Side-chain swaps in a nanobody against a Streptomyces peptidoglycan-binding protein

The target is a peptidoglycan-binding protein from Streptomyces: MKRTDGLGDTGNYYRVPAPTGNGLSCYMQYQTGSSNAVAALQRAILSCCPGTYAANRISATGGADGSYGSYGSYGTGTVDAVRWLQANRLGVTADGVYGPATRGEMLWPLYYKSGSFISCLNPGF

The starting nanobody, numbered sequentially along its chain, is: QVQLVETGGGLVQAGGSLRLSCAASGNISNILAIGWYRQAPGKQRELVAAINSDGNPVYADSVQGRFTISRDNAKNAVYLQMNSLTPEDTAVYFCNAIQLLLGRRTRAYDYWGQGTQVTVSS

This is the structural model for those sequences.
């Protein structure tokens, strides 16, 4: 999901796996989550946590094409990556389950409208 | 608050060159990226070129190889060298800066200059 909160009308955006409704929780865990939502999580880890154990686990599972859109599965590599981030960066329960608490503490990639990378920020989604 | 002032616009013949300057002032800490958008009559504003704090540039496909963005940190200025200009490059060019707002959360804000007209005659 593209998020443009606070970015004016440039078309610059974050890509975040989030529920469609404001009050709805979105959880992803082992062998769950839509392909696009899981890929967005995996892309964020690779873009914003480079050189970490978490990024390396995601790279190992997505190495065939390096694309998050074609990969998009919440396997053991994603569980390990999320758990590591929860324990070592996010300060939340380290259960390998992506939910609102994890989303709210993560760094998310910001892009130009064209899709070119700008930076990684924690907007508190 | 960031203030941006563009200079260097004007009229030029097709095939010619112009150099745009954008001077940034005010609270200029934590600028994530600074660059140029343009808007031609009847068209949406589009990114032309930008340079991030690490010095890595991005370019629109339509200007790649013809335009060069550069930064002078001592002057807090960003330059757009525009070569091989065509009438399709005619637009108002706006300087844009993305500033990081620090706190418990990190958010980005956009700032804009007033724009400078570039007109390329055939």
């Amino acid at each position: 999901m593209k998020r443009t909160d606070g970015l004016g009308d440039t078309g610059n955006y974050y890509r975040v796996p989030a529920p469609t409704g404001n009050g709805l929780s979105c959880y992803m865990q082992y062998q769950t989550g839509s392909s696009n939502a899981v890929a967005a999580l995996q892309r964020a880890i690779l873009s914003c946590c480079p050189g970490t154990y978490a990024a390396n686990r995601i790279s190992a599972t997505g190495g065939a094409d390096g694309s998050y859109g074609s990969y998009g599965s919440y396997g053991t590599g994603t569980v390990d990556a999320v758990r590591w981030l929860q324990a070592n960066r996010l300060g939340v329960t380290a259960d390998g389950v992506y939910g609102p608490a994890t989303r709210g503490e993560m760094l998310w990639p910001l892009y130009y409208k064209s899709g070119s990378f700008i930076s990684c920020l924690n907007p508190g989604f | 608050q960031v203030q941006l002032v563009e200079t260097g616009g004007g009229l030029v013949q097709a095939g010619g060159s112009l150099r745009l300057s954008c001077a940034a002032s005010g609270n200029i800490s934590n600028i994530l990226a600074i660059g140029w958008y343009r808007q031609a009559p009847g068209k949406q504003r589009e990114l032309v070129a930008a340079i991030n704090s690490d010095g890595n540039p991005v370019y629109a496909d339509s200007v790649q190889g013809r335009f060069t963005i550069s930064r002078d940190n001592a002057k807090n200025a960003v330059y757009l060298q525009m070569n091989s200009l065509t009438p399709e490059d005619t637009a108002v060019y706006f300087c844009n800066a993305i500033q990081l707002l620090l706190g418990r959360r990190t958010r980005a804000y956009d700032y804009w200059g007033q724009g400078t007209q570039v007109t390329v005659s055939s």

All structures and effects on binding reported here are computed rather than measured.

Provided A50Y+R105S is present, the binder's predicted hold on the target loosens sharply relative to the template, the best design so far and here the starting nanobody. In the template, Ala50 in CDR2 rests against target Tyr112, while Arg105 in CDR3 forms a salt bridge with target Glu105 and hydrogen bonds with target Gly104 and Asn122. The variant cannot be placed reliably, and the two swaps' effects are not separable.

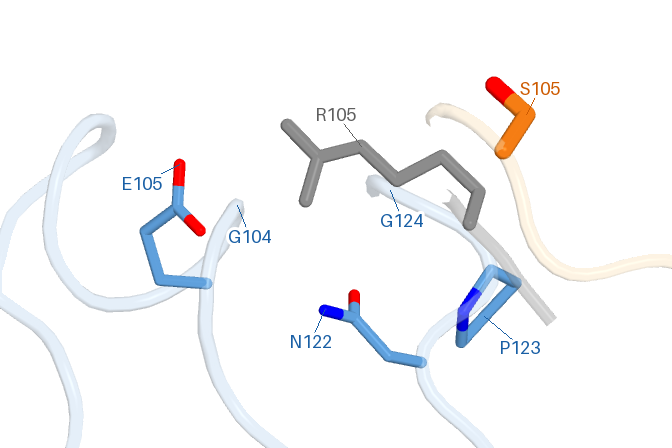
R105S overlaid on the template's pose near target Glu105 and Asn122, with the old side chain gray, the new one orange and target residues blue. The close-ups each come from a single predicted structure, whose polar contacts are dashed; the text follows the consensus of the predictions, so the two can differ.

Of the template and the A50G variant, neither is clearly the better predicted binder. Without its methyl group, position 50 only grazes target Tyr112, and binder Arg105 and Thr106 lose some polar contacts. A new hydrogen bond from binder Asn52 to the backbone of target Ile118 may compensate. The template stays.

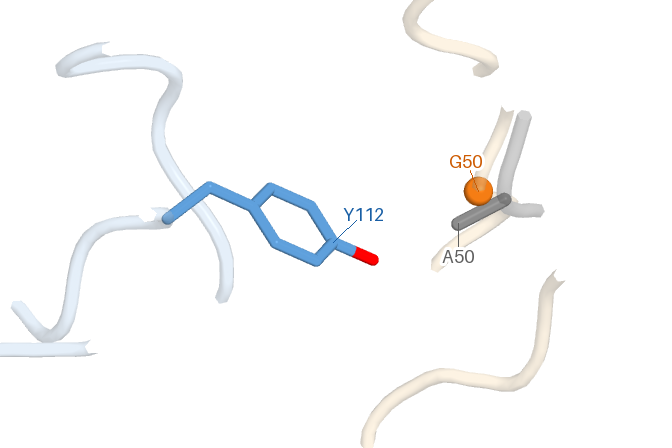
A50G beside target Tyr112.

As for N52S+I98R+R107N, the binder is predicted to bind far worse. The template's Ile98 lies against target Ile118, which Asn52 brushes, and its Arg107 hydrogen-bonds to the backbone of target Pro123. Putting a charge into the nonpolar contact at 98 may be costly, but three swaps and no dependable pose leave the cause open.

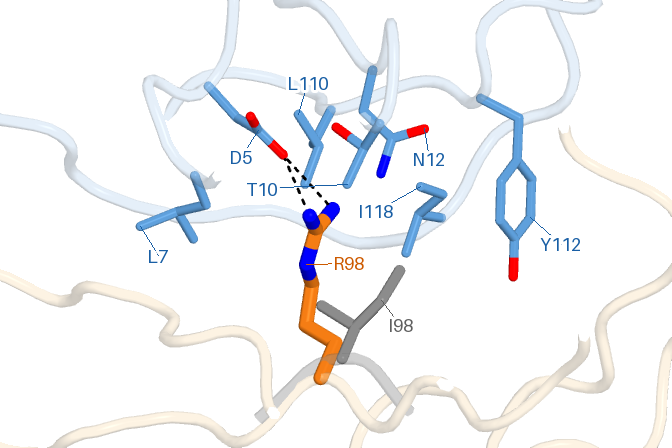
I98R among target Leu110, Tyr112 and Ile118.

With I98Y+T106S present, the modelled hold loosens greatly, and no convincing complex emerges. Binder Thr106 hydrogen-bonds to the backbone of target Asn122, as serine in principle could. The bulky tyrosine beside target Ile118 is therefore the likelier problem, although it is not tested alone.

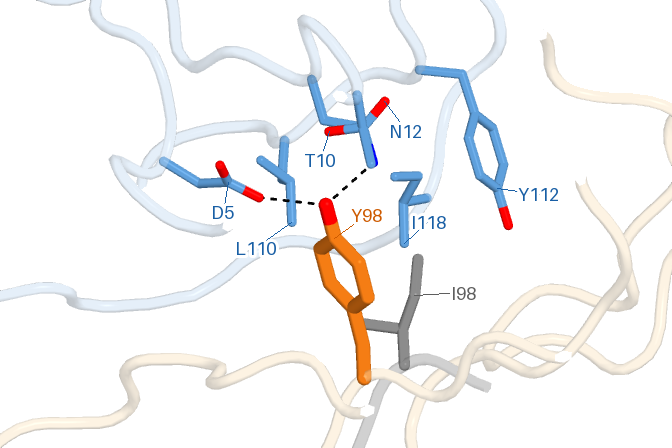
I98Y among target Leu110, Tyr112 and Ile118.

Between the template and the A50L+L100W+R107V variant, the better predicted binder is the template, by far. The swaps enlarge the side chains facing target Tyr112 and Leu121 and remove the arginine that engages target Pro123. Crowding and a lost hydrogen bond are plausible, but the variant's placement is too uncertain to confirm either.

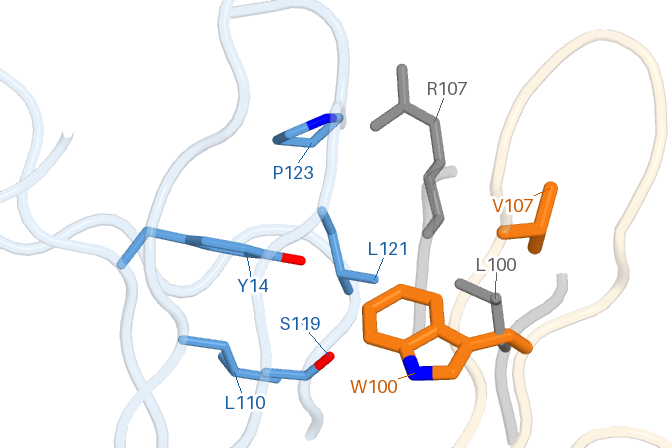
L100W+R107V overlaid on the template's pose near target Leu121 and Pro123.

With A50F+Y109H, the binder ends up with much weaker predicted binding and no settled pose. Binder Tyr109 only skims target Gly6, whereas Ala50 sits directly against target Tyr112. Tyrosine, leucine and phenylalanine at 50 all accompany large losses, suggesting limited room, though each comes with other swaps.

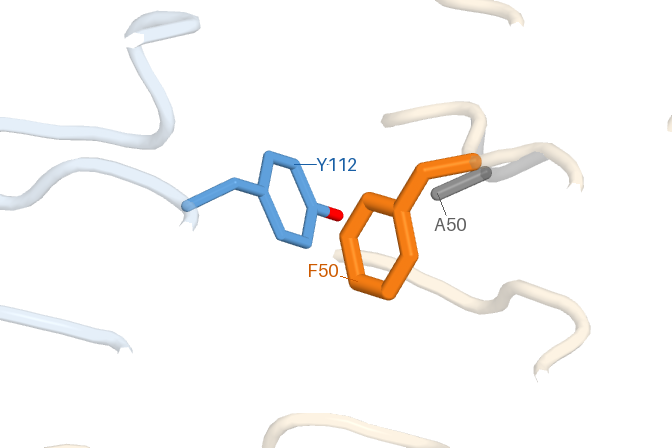
A50F overlaid on the template's pose beside target Tyr112.

Provided R105S+T106Q is present, the predicted hold tightens, and this variant becomes the template. Ser105 gives up the arginine's salt bridge and hydrogen bonds. Gln106 keeps the backbone pairing with target Asn122, and its longer side chain also lies along target Leu121. Binder Asn52 gains a hydrogen bond to the backbone of target Ile118. These additions may outweigh the losses, and the result makes A50Y the stronger suspect in the first variant.

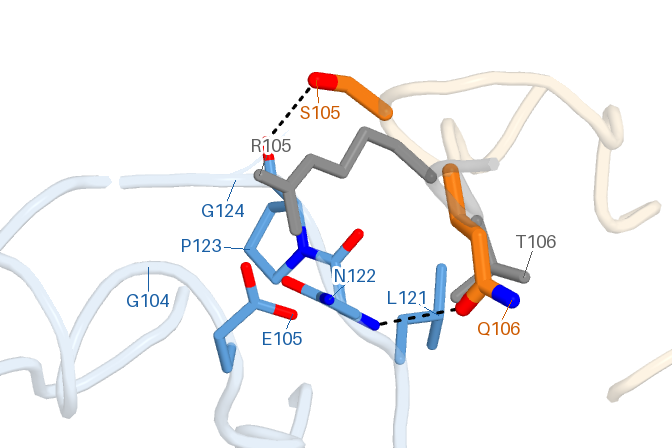
R105S+T106Q near target Glu105, Leu121 and Asn122.

Of the template and the A50G+S105Y+D110N variant, the better predicted binder is the variant, which is carried forward. Tyr105 hydrogen-bonds to target Glu105 and covers the target loop from Asn122 to Gly124, which serine scarcely reaches. Binder Arg104 regains its original salt bridge with target Glu105. Gly50 and Asn110 make only light contact, so the tyrosine, offering both a flat ring and a hydroxyl, is the likeliest contributor, though it is not isolated.

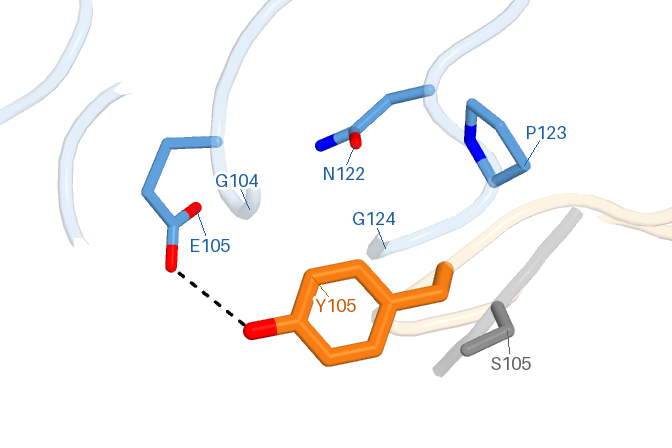
S105Y near target Glu105, Asn122, Pro123 and Gly124.

As for Y105H+A108V+N110D, the binder is expected to bind about as well as before, and the template stays. The smaller His105 still meets target Pro123 and Gly124 but lacks the hydrogen bond to target Glu105. Val108 adds packing against target Asp5, Leu110 and Leu121, possibly offsetting that loss, while binder Asp110 remains peripheral.

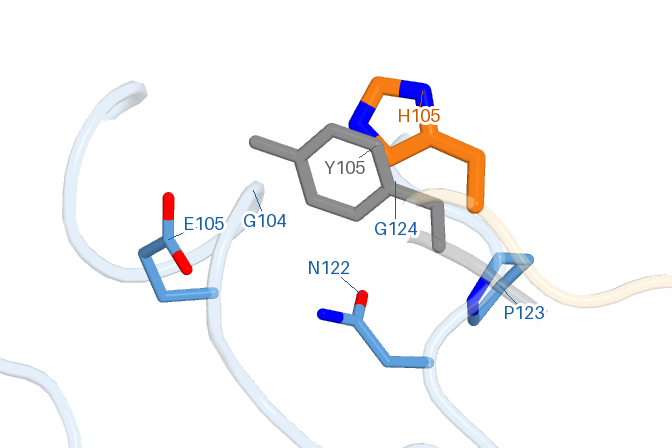
Y105H near target Glu105, Pro123 and Gly124.

With Y105R+N110T in place, the computed hold loosens. Of the tyrosine's contacts, Arg105 keeps only the packing against target Gly124, and it does not recover its original salt bridge. Thr110, like the asparagine, makes only glancing contact. A flexible chain at 105 thus appears to cover this target loop less well than a tyrosine ring.

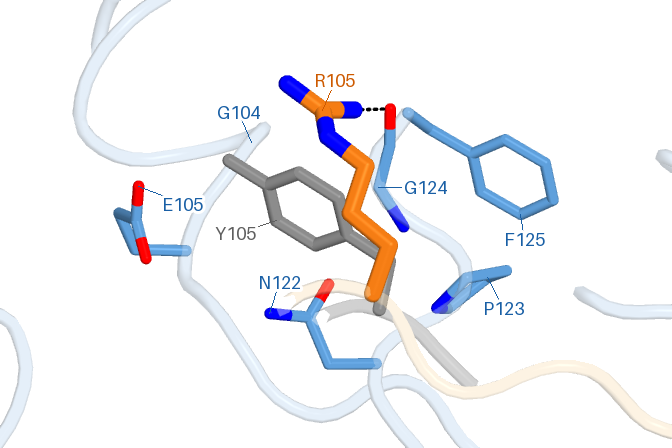
Y105R near target Glu105 and the loop from Asn122 to Phe125.

Between the template and the N52M+Y105K+Q106M variant, the predictions strongly favor the template. The swaps remove the amide at 52 that bonds to target Ile118, the ring at 105 and the glutamine lying along target Leu121. Methionine cannot replace an amide as a hydrogen-bond donor, but without a trustworthy pose the loss cannot be assigned.

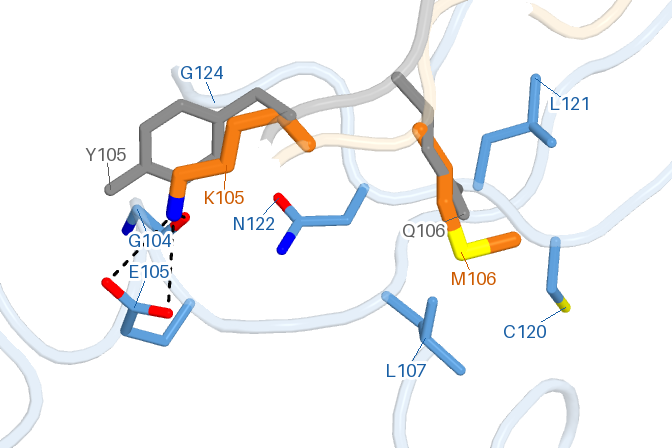
Y105K+Q106M near target Glu105, Leu121 and Asn122.

As for L100A, the binder is predicted to bind better, and this single swap enters the template. Alanine still packs against target Leu121, and binder Arg107 recovers the packing and hydrogen bond with target Pro123 seen in the starting design. The smaller side chain may let CDR3 settle more closely onto the target.

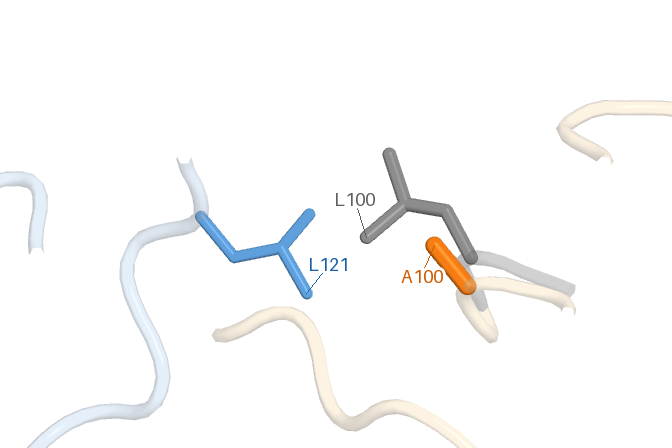
L100A beside target Leu121.

Provided R107N+A108L+N110I is present, the predicted hold loosens greatly and the binder adopts a different pose. In the template, Arg107 and Asn110 hydrogen-bond to target Pro123 and Asp9, respectively. In the variant, Asn107 bonds to target Arg15, Leu108 pairs with the backbone of target Tyr14, and Ile110 with that of target Gly11 and Asn12. These new contacts apparently do not make up for the original arrangement.

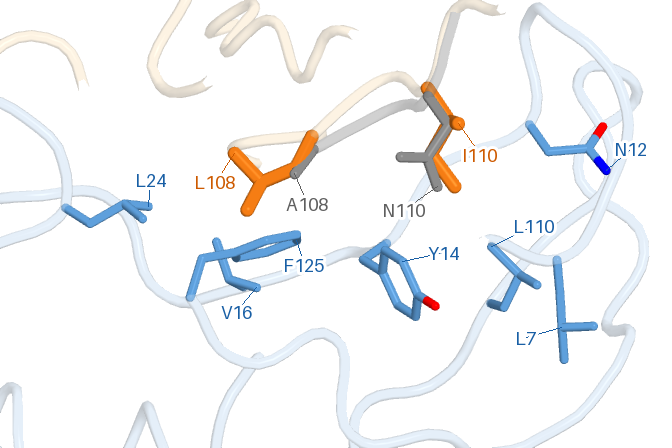
A108L+N110I near target Asn12, Tyr14 and Val16, with the template overlaid on the variant's pose.

Of the template and the R104N+Q106V variant, the template is by far the better predicted binder. Neutral Asn104 loses the salt bridge to target Glu105, and Val106 no longer holds target Leu121 or Asn122. The pose shifts, and binder Ala100 and Tyr105 lose contacts too, suggesting that one or both replaced residues anchor CDR3.

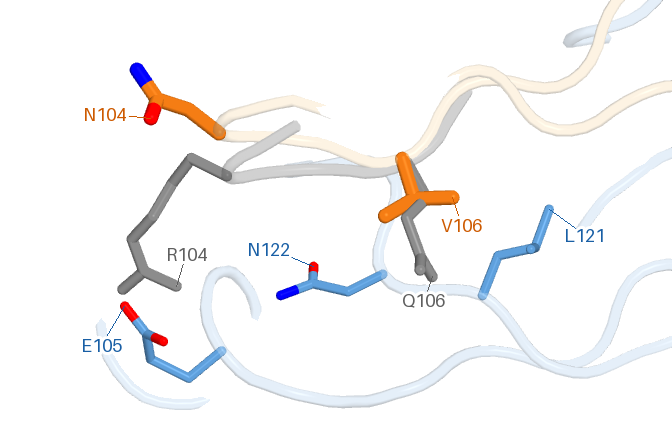
R104N+Q106V near target Glu105, Leu121 and Asn122.

With R104N+R107M+N110W, the binder ends up with far weaker computed binding. The swaps replace the side chains making polar contacts with target Glu105, Pro123 and Asp9. Their combined loss is a reasonable explanation, although no reliable complex is available to check it.

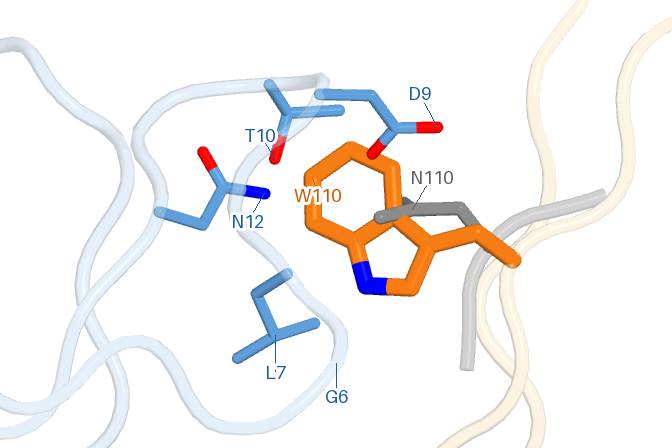
N110W overlaid on the template's pose near target Leu7, Asp9 and Thr10.

With A33Y+Y105W present, the modelled hold loosens sharply and the pose is unresolved. Ala33 in CDR1 sits just within reach of target Tyr112 and Ile118, where a tyrosine may not fit. Tryptophan at 105 is bulkier than tyrosine and has no hydroxyl to offer target Glu105. Either swap could be responsible.

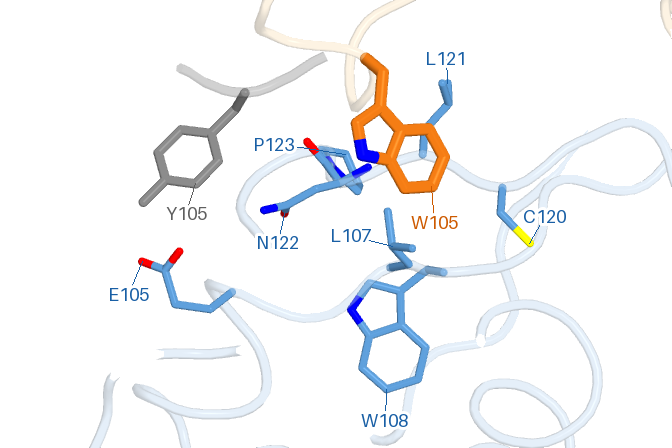
Y105W overlaid on the template's pose near target Glu105, Asn122 and Pro123.

The best design carries A50G+L100A+R105Y+T106Q+D110N and is predicted to bind far better than the starting nanobody, through a confidently modelled interface: QVQLVETGGGLVQAGGSLRLSCAASGNISNILAIGWYRQAPGKQRELVAGINSDGNPVYADSVQGRFTISRDNAKNAVYLQMNSLTPEDTAVYFCNAIQALLGRYQRAYNYWGQGTQVTVSS

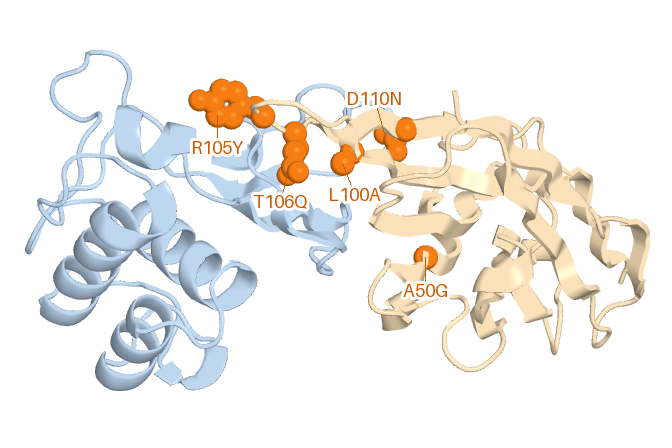
The final complex, with the target pale blue, the binder pale orange and side chains that differ from the start as orange spheres.

The predictions favor a binder whose CDR3 follows the target from Leu121 to Gly124 and engages target Glu105. The preferred residues are a small alanine at 100, arginine at 104 for the salt bridge, tyrosine at 105 for packing and a hydrogen bond, glutamine at 106 along target Leu121 and Asn122, and arginine at 107 against target Pro123. Around this core, binder Asn52 bonds to target Ile118, and binder Asn110 and Trp112 to target Asp9. Binder Leu32, Tyr37, Leu47 and Val58 supply further packing.

The predictions disfavor bulky side chains at binder positions 33, 50 and 100, arginine or tyrosine at 98, and removal of the polar anchors in CDR3. Most of these cautions rest on combined swaps, so they are less certain for any single position.